How a nanobody's loops meet a helical, greasy target surface

The target is a phage-associated protein from Neisseriaceae, possibly only one domain of it, and the binder is a nanobody, a single antibody domain that grips mainly with three loops: CDR1, CDR2 and CDR3. Nobody has measured binding here: the structures and the affinity outcomes alike are computed predictions. Residues are counted straight along each chain.

Target sequence: MIKQFEIHGGVKKQLQAYLDAQNTDLKTAMDSEPLNREVAAIVHDGLPAMVKKIYSLEKMQKFFWEKKDLMVEFVAARLAAAEKKPKGSKNTNQKKR

Starting nanobody: QVQLVESGGGLVQAGGSLRLSCAASGFTISTNFMWWYRQAPGKEREWVAAILVLPDETWYADSVKGRFTISRDNAKNTVYLQMNSLKPEDTAVYYCNVTFFFGFDEGYQYWGQGTQVTVSA

Computed backbone of the complex, before any changes:
């Protein structure tokens, strides 16, 4: 039986810390190509190792910039969910990545 | 609830073709990595093909390039694996997998139960 794997939540904390350090919100950051590239790098670093083997950082950075309006919506939804403490959290038996 | 259900496996002669289906429910397959893996008896599970819907991009393991094609039907929320020129070494249980692209706190990988593919010489 195959267990489901979960990604550690460190990406969300790093992304929030990055935006705070830049003194900006997500939408404004994503409209700036240098900041957009760093947001993509933070998200990419949190992907499973198998995904990173086939989906390069450079390709993800290109996608994040070319589709930045769409990426803002997806990332913002995940950040907003994190700011609201989840109720009835999943049974997460977190293991090393 | 995320669920992946594979179908289309069976017995086929070498050189033949099969098309596997992975019906997804509980999430929309767009914007996520959808994968096919396989596991032959006594071997470790191995990646076979992957698709990322946005952008619409596909990847294949070297052992199946040119023979297998991963595709999708968003309206049916289903991913396919077209397997052509099948060889006995393709015999395995084939699994569908989703890796959620934006699972920051609770990254999700979900697996189906698998479908058996047997290729006779």
């Amino acid at each position: 039986m195959i267990k489901q794997f979960e990604i550690h939540g460190g990406v969300k904390k790093q992304l929030q810390a990055y935006l705070d350090a830049q003194n900006t919100d997500l939408k404004t950051a994503m409209d700036s190509e240098p900041l957009n590239r760093e947001v993509a790098a933070i998200v990419h670093d949190g992907l499973p190792a198998m995904v990173k083997k086939i989906y390069s950082l450079e390709k993800m950075q290109k996608f994040f910039w070319e589709k930045k309006d769409l990426m803002v919506e997806f990332v913002a939804a995940r950040l907003a969910a994190a700011e609201k403490k989840p109720k009835g959290s999943k049974n997460t038996n977190q293991k090393k990545r | 609830q995320v669920q992946l259900v594979e179908s289309g496996g069976g017995l086929v002669q070498a050189g033949g073709s099969l098309r596997l289906s992975c019906a997804a429910s509980g999430f929309t397959i767009s914007t996520n990595f959808m994968w096919w893996y396989r596991q032959a008896p006594g071997k470790e599970r191995e990646w076979v093909a992957a698709i990322l819907v946005l952008p619409d991009e596909t990847w294949y393991a070297d052992s199946v390039k040119g023979r297998f094609t991963i595709s999708r039907d968003n309206a049916k929320n289903t991913v396919y694996l077209q397997m052509n020129s099948l060889k006995p070494e393709d015999t395995a249980v084939y699994y569908c997998n989703v890796t959620f692209f934006f699972g920051f706190d609770e990254g999700y990988q979900y697996w189906g139960q698998g479908t058996q593919v047997t290729v006779s010489a």

In the modelled complex, the nanobody sits on a largely helical surface rich in nonpolar side chains, with charged residues such as Lys59 and Arg78 among them. From CDR1, Thr31 touches the target's Phe74, while Phe33 and Trp35 meet Val51 and its neighbors. From CDR2, Leu52 touches Tyr55, Leu54 and Pro55 touch Phe63, Glu57 forms a salt bridge with Lys59, and Trp59 lies against Ile54 and Tyr55. CDR3 supplies Phe101, Phe102 and Phe104, which reach across a patch including Met60, Phe64, Val43 and Val75. Each round below alters the best design so far, which at first is this one.

The first round combines three substitutions: p.Ala50Phe and p.Glu57Gly in CDR2, and p.Phe104Pro in CDR3. Predicted affinity falls, and the starting design stays in place. Before the change, Ala50 makes only faint contact with the target's Ile54, Glu57 pairs with Lys59, and Phe104 rests against Val11, Val43, Val75 and Arg78. The variant's pose is too uncertain to read new contacts. Glycine has no charge to offer Lys59, which may contribute, but the three effects cannot be separated.

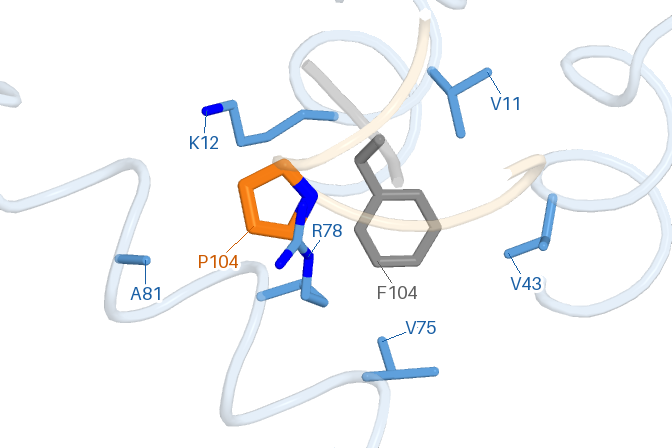
Close-up of p.Phe104Pro, old side chain gray and new one orange, near the target's Val11, Val43, Val75 and Arg78 in blue. Only one of the repeated predictions is pictured each time, with dashes for its possible hydrogen bonds; the text goes by what most predictions agree on, which may be fewer bonds.

The next round pairs p.Thr99Leu with p.Gln109Ser, both in CDR3. The pair is predicted to be deleterious, so nothing is carried forward. Thr99 starts against the target's Pro48 and Val51, whereas Gln109 has no lasting contact. The new pose is again unreliable. Leucine is bulkier than threonine and may fit poorly, though the serine could also matter.

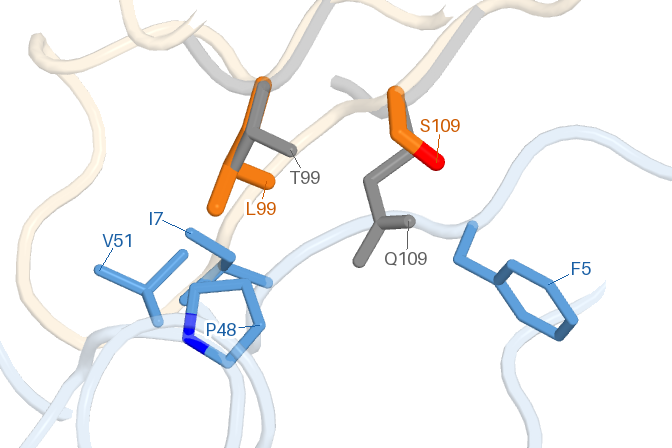
Close-up of p.Thr99Leu and p.Gln109Ser, with the target's Pro48 and Val51.

Now p.Thr31Ile in CDR1 joins p.Pro55Glu in CDR2. Predicted affinity rises, and this pair becomes the best design so far. Ile31 keeps the contact with the target's Phe74; Glu55 keeps Phe63 and adds a hydrogen bond to the target's Tyr55. The pose also shifts, bringing a salt bridge from Glu106 to Arg78, a backbone hydrogen bond from Gly103 to Arg78, and contact between Tyr108 and Gly46. A more nonpolar side chain probably suits Phe74, but this round does not isolate it.

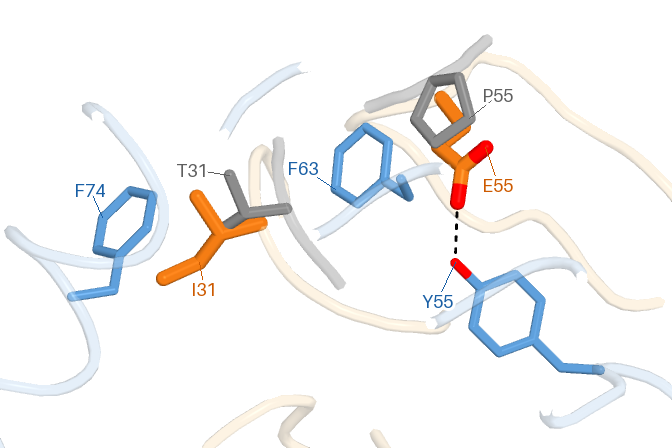
Close-up of p.Thr31Ile and p.Pro55Glu, with the target's Tyr55, Phe63 and Phe74.

Two CDR3 substitutions follow: p.Phe104Tyr and p.Glu106Phe. The variant scores far below the best design so far, which is kept. Phe104 had touched the target's Val11, Lys12, Leu15, Val43 and Arg78; Tyr104 holds none of them steadily. Phe106 gains Val43, Leu47 and Arg78 but gives up the salt bridge to Arg78, since phenylalanine carries no charge. Phe102 also loses several neighbors as the pose moves, so the damage has no single clear source.

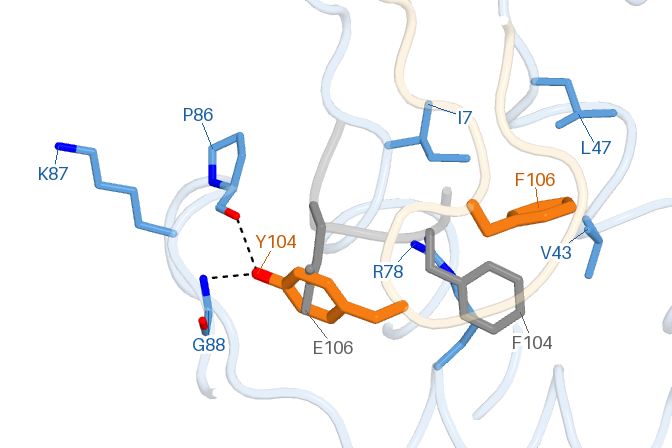
Close-up of p.Phe104Tyr and p.Glu106Phe, with the target's Val43, Leu47 and Arg78.

A single substitution comes next, p.Tyr108Asp in CDR3. Predicted affinity falls, and the substitution is dropped. Tyr108 lies against the target's Gly46, Leu47 and Pro48, and its side chain hydrogen-bonds to the backbone of Gly46. Asp108 has no steady contact. A small charged group is a poor stand-in for a large aromatic ring, which probably explains part of the loss; contacts from Gly103, Asp105 and Gln109 change too.

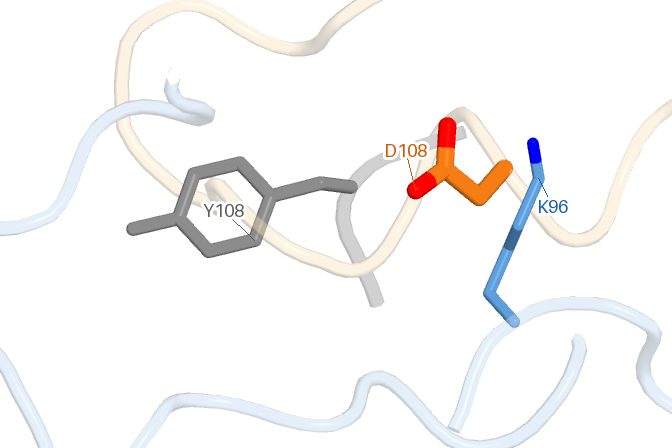
Close-up of p.Tyr108Asp, with the target's Lys96.

The following round changes three CDR2 residues: p.Leu52Gly, p.Leu54Ile and p.Glu57Asp. Together they score far below the best design so far, which stands. Leu52 had touched the target's Tyr55, Leu54 had touched Phe63, and Glu57 had paired with Lys59. No trustworthy pose shows what replaces these contacts. Glycine removes the nonpolar side chain at position 52, a likely cost, yet the shorter acid at 57 or the reshaped side chain at 54 may matter as much.

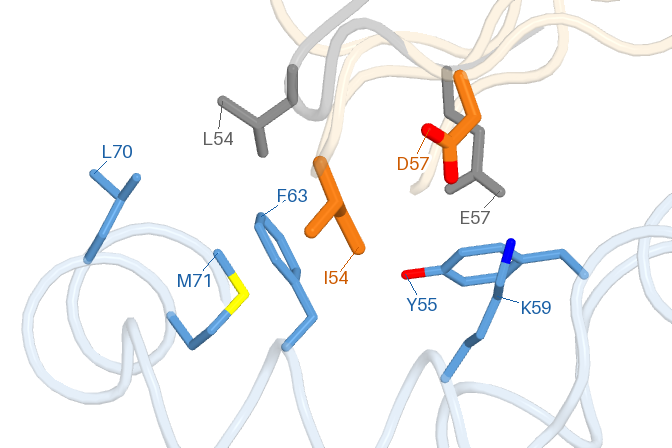
Close-up of p.Leu54Ile and p.Glu57Asp, with the target's Tyr55, Lys59 and Phe63.

Back in CDR3, p.Phe101Tyr is combined with p.Tyr108Arg. The pair is predicted to be neutral, and the existing design is retained. Tyr101 keeps the target's Tyr55 and Met60, adds Phe64, and gains a hydrogen bond to Tyr55. Arg108 loses all the steady contacts Tyr108 had, and two backbone hydrogen bonds to Arg78 also vanish. Gains at 101 may offset losses elsewhere. Position 108 therefore looks less simple than the aspartate result suggested: losing its contacts need not lower the overall prediction.

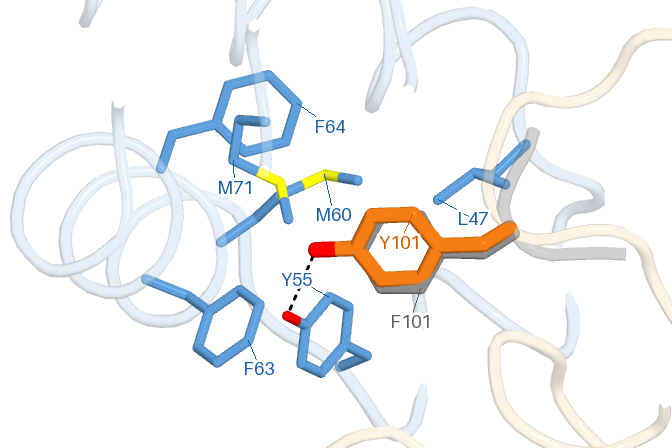
Close-up of p.Phe101Tyr, with the target's Tyr55, Met60 and Phe64.

The next combination is p.Leu52Asp in CDR2 with p.Asp105Gly and p.Glu106Phe in CDR3. It is predicted to be strongly deleterious and goes no further. Leu52 touches the target's Tyr55; Asp105 reaches Gly10 and Lys12 and hydrogen-bonds to the backbone of Val11; Glu106 pairs with Arg78. The variant's own contacts cannot be read with confidence. Two acidic side chains that face the target are gone, plausibly at a cost, but no single substitution can be blamed.

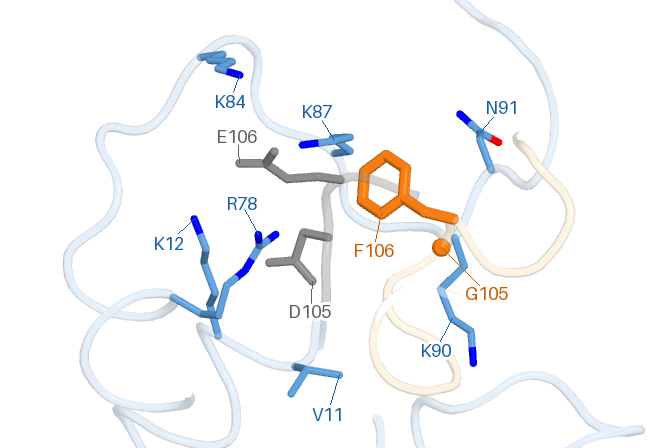
Close-up of p.Asp105Gly and p.Glu106Phe, with the target's Val11, Lys12 and Arg78.

Three nonpolar or aromatic positions now change together: p.Leu52Phe and p.Trp59Phe in CDR2, and p.Phe101Leu in CDR3. Predicted affinity rises sharply, and all three are carried forward. Phe52 keeps the target's Tyr55 and adds Phe63. Phe59 retains Ile54 but loses Tyr55 and the hydrogen bond to the backbone of Ile54. Leu101 exchanges Tyr55 for Leu47 and Phe63 while keeping Met60. Better-matched nonpolar side chains may outweigh the lost hydrogen bonds, including the one from Glu55 to Tyr55, but the credit belongs to the set.

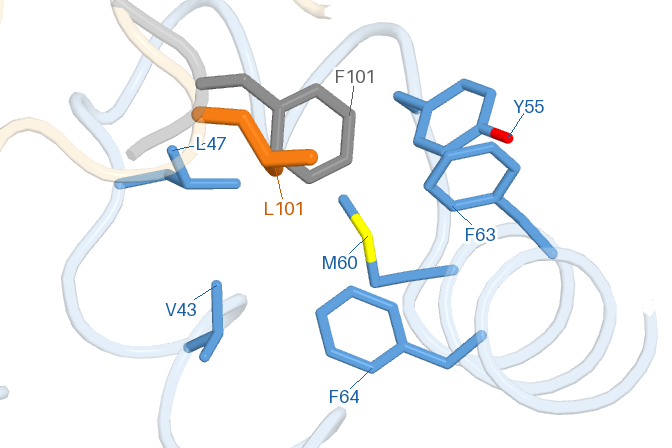
Close-up of p.Phe101Leu, with the target's Leu47, Met60 and Phe63.

Next, p.Phe102Leu is tried alone in CDR3. It scores above the best design so far and replaces it. Leu102 still touches the target's Val43, Met71, Phe74, Val75 and Arg78, and keeps its backbone hydrogen bond to Arg78; only Phe64 is lost. Phe59 regains Tyr55 as the pose shifts. The smaller side chain may simply fit this patch better, although the contact list alone does not show why it should win.

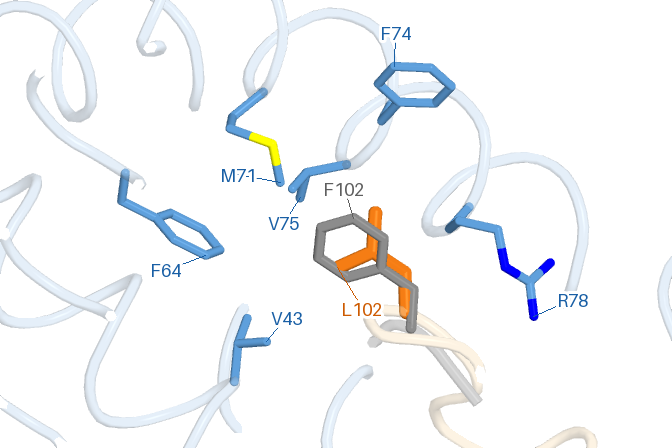
Close-up of p.Phe102Leu, with the target's Val43, Phe64, Phe74 and Arg78.

The next round returns to CDR3 with p.Phe104Tyr by itself. Predicted affinity falls sharply, and Phe104 is kept. The phenylalanine lies among the target's Val11, Leu15, Val43 and Arg78, while Tyr104 holds only Arg78. Tyrosine differs by one polar hydroxyl, which is probably unwelcome among these nonpolar side chains. Since nothing else was substituted, the result points directly at this position.

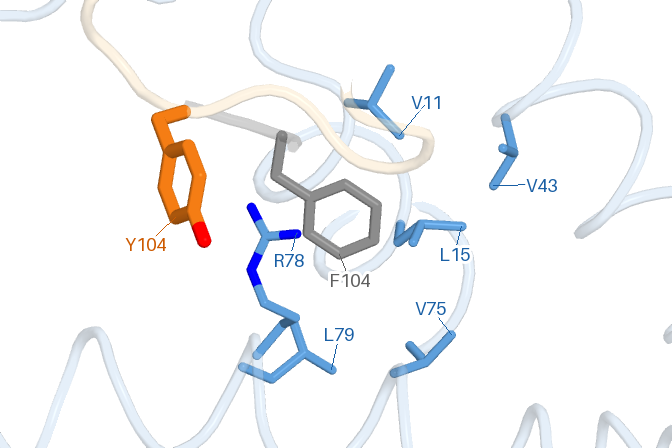
Close-up of p.Phe104Tyr, with the target's Val11, Leu15, Val43 and Arg78.

One substitution from each loop follows: p.Ile31Leu in CDR1, p.Phe52Leu in CDR2 and p.Tyr110Gln in CDR3. The trio scores far below the best design so far, which remains. Leu31 still meets the target's Phe74, and position 110 has no steady contact before or after. Leu52 keeps Tyr55 but loses Phe63, as might be expected of a smaller, nonaromatic side chain. Leu102 also loses Val43, and the shares of the penalty remain unknown.

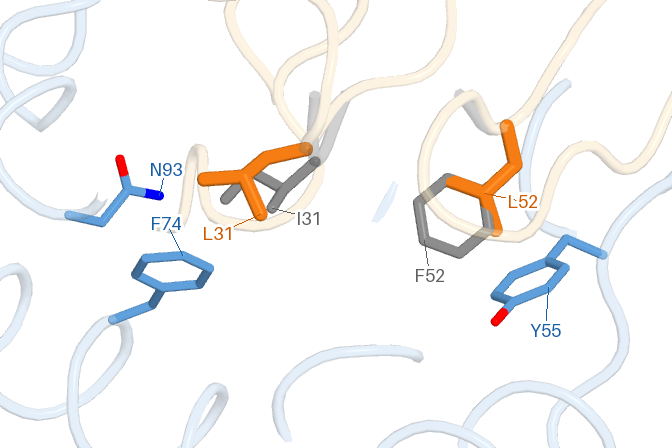
Close-up of p.Ile31Leu and p.Phe52Leu, with the target's Tyr55 and Phe74.

In CDR3, p.Gly107Pro is then tested alone. It is predicted to be deleterious, so the glycine stays. Gly107 has no lasting contact with the target, while Pro107 touches Ile7. That new contact does not rescue the design. Proline is bulkier and stiffer than glycine, which may disturb the loop; nearby, Asp105 trades its hydrogen bond to the backbone of Val11 for one to Gly10.

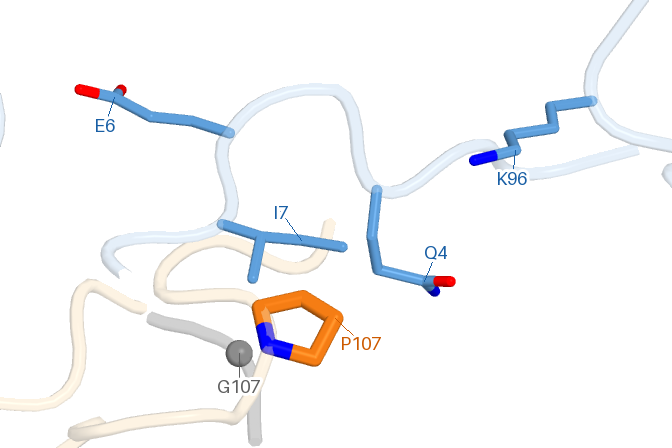
Close-up of p.Gly107Pro, with the target's Ile7.

The next set is p.Phe52Tyr in CDR2 with p.Glu106Ser and p.Tyr108Trp in CDR3. Predicted affinity drops by a large margin, and none of them is kept. Tyr52 loses the target's Phe63. Ser106 loses both Ala82 and the salt bridge to Arg78, as an uncharged side chain must. Trp108 leaves Gly46, Leu47 and Pro48 for a faint touch on Gln94. Any of these could contribute, and the round does not rank them.

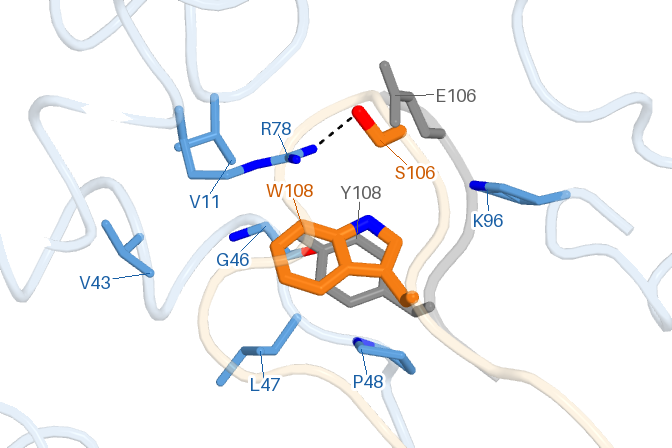
Close-up of p.Glu106Ser and p.Tyr108Trp, with the target's Gly46, Leu47, Pro48 and Arg78.

Another trio spans the loops: p.Gly26Glu in CDR1, p.Glu57Ile in CDR2 and p.Leu102Trp in CDR3. It is predicted to be severely deleterious, leaving the best design so far unchanged. Position 26 has no steady contact either way. Ile57 cannot hold the salt bridge to the target's Lys59. Trp102 gains Phe64 but loses Phe74, Arg78 and the backbone hydrogen bond. Tryptophan may be too large here, though the loss at 57 is tangled up with it.

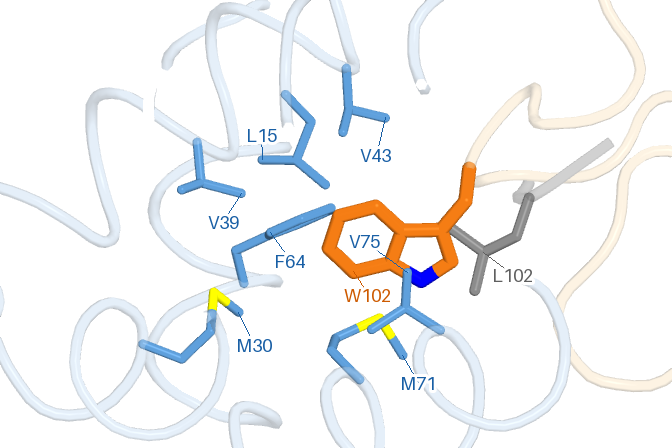
Close-up of p.Leu102Trp, with the target's Val43, Phe64, Met71 and Val75.

Now p.Phe33Trp in CDR1 is combined with p.Phe104Tyr and p.Gly107Ile in CDR3. The result lies far below the best design so far, which is retained. Trp33 keeps the target's Val51 and Tyr55 and adds Ile54. Tyr104 again loses Val11, Leu15 and Val43, keeping Arg78 and gaining Pro86. Ile107 makes no steady contact. The familiar polar hydroxyl at 104 is a likely contributor, while Trp33 cannot be judged from this mixture.

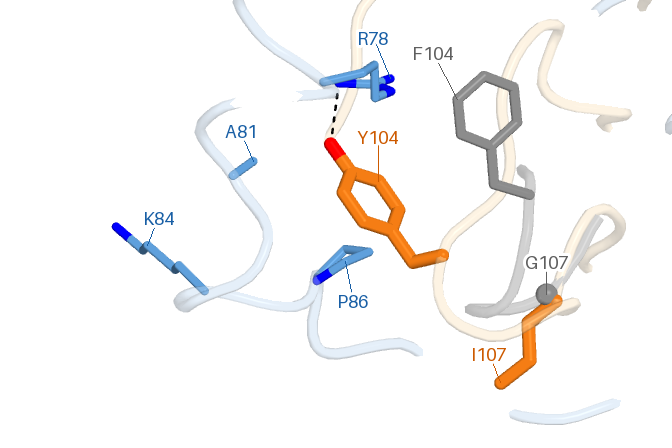
Close-up of p.Phe104Tyr and p.Gly107Ile, with the target's Arg78 and Pro86.

The next CDR3 pair is p.Phe100Tyr and p.Leu102Val. Predicted affinity falls steeply, and the pair is discarded. Position 100 has only a faint touch on the target's Leu47, before and after. Val102 keeps Val75 and Arg78 but loses Val43, Met71, Phe74 and its backbone hydrogen bond. Valine is smaller than leucine and probably fills the patch less well, although Tyr100 is not ruled out as a contributor.

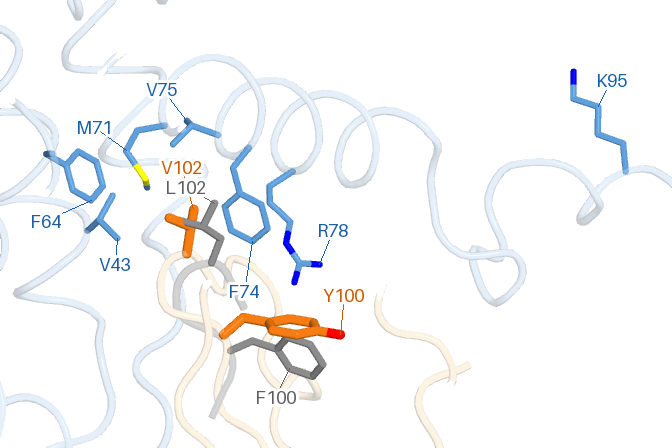
Close-up of p.Phe100Tyr and p.Leu102Val, with the target's Val43, Met71, Phe74 and Arg78.

In CDR1, p.Ile31Thr is now tested alone, restoring the starting residue. It is predicted to be strongly deleterious, so Ile31 stays. Both side chains touch the target's Phe74, so a simple contact list hides the difference. Threonine is more polar and probably suits that aromatic neighbor less well. Elsewhere, Leu102 loses Met71 and Gly103 loses its backbone hydrogen bond to Arg78.

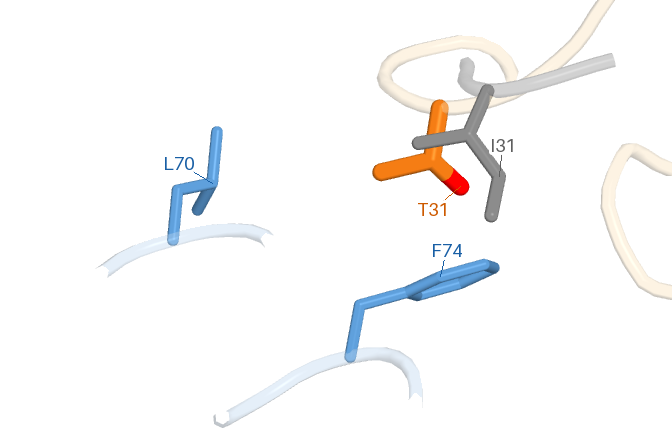
Close-up of p.Ile31Thr, with the target's Leu70 and Phe74.

The last round makes one small CDR3 substitution, p.Thr99Ser. Predicted affinity is essentially unchanged, and the threonine is kept. Ser99 touches the target's Pro48 and Val51 only faintly, where Thr99 makes firmer contact. Serine is slightly smaller but similarly polar, so a modest effect is plausible; small contact changes elsewhere do not alter the overall picture.

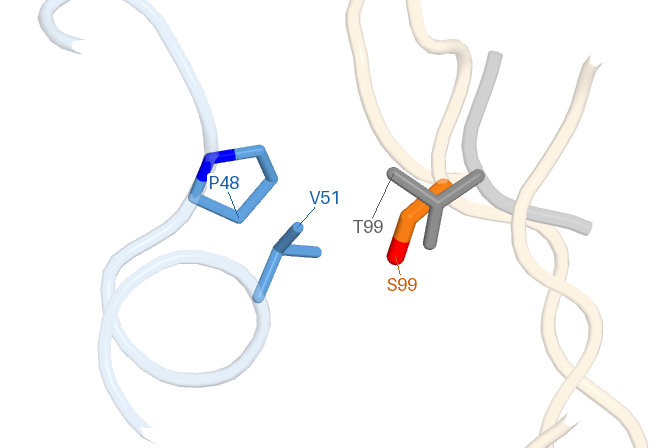
Close-up of p.Thr99Ser, with the target's Pro48 and Val51.

The overall best is therefore the design that emerged from p.Phe102Leu. It carries Ile31, Phe52, Glu55, Phe59, Leu101 and Leu102, and is predicted to bind far better than the starting nanobody.

Final nanobody: QVQLVESGGGLVQAGGSLRLSCAASGFTISINFMWWYRQAPGKEREWVAAIFVLEDETFYADSVKGRFTISRDNAKNTVYLQMNSLKPEDTAVYYCNVTFLLGFDEGYQYWGQGTQVTVSA

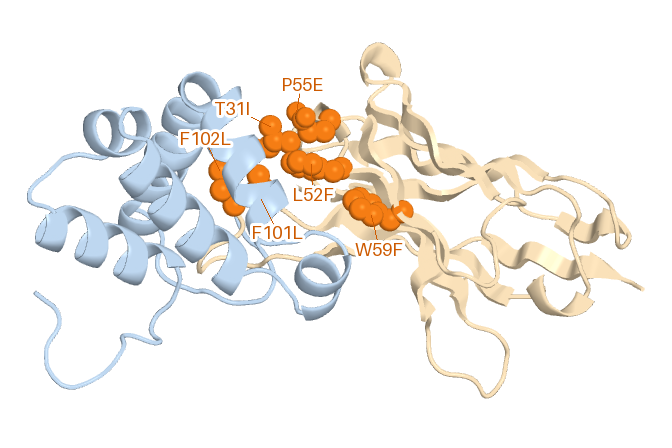
The whole final complex, target pale blue and nanobody pale orange, with the side chains that differ from the start as orange spheres.

What does this target want from a binder? The predictions favor a nonpolar CDR3 core. Position 104 calls for phenylalanine against the target's Val11, Leu15 and Val43; tyrosine fails there even alone. Position 102 favors leucine over phenylalanine, while tryptophan and valine appear only in losing mixtures. In CDR1, isoleucine at 31 is clearly favored over threonine beside Phe74. Phenylalanine at 52 and 59 and leucine at 101 belong to a strongly favored set, but their separate shares are unknown.

Around that core, charge matters. Keeping Glu57 opposite Lys59 and Glu106 opposite Arg78 is sensible, since every variant that replaced either one fared worse, though always alongside other substitutions. Glu55 arrived in a favorable pair, but in the final model it sits near the target's Glu66, a like charge, so its own value is unsettled. Gly107 is best left alone, as proline there is unfavorable by itself. Tyrosine at 108 is preferred over aspartate, yet the neutral pair containing arginine warns against a rigid rule. Position 99 tolerates serine. Above all, the predictions advise against placing polar groups in the nonpolar patch, and against judging a substitution by its number of contacts alone.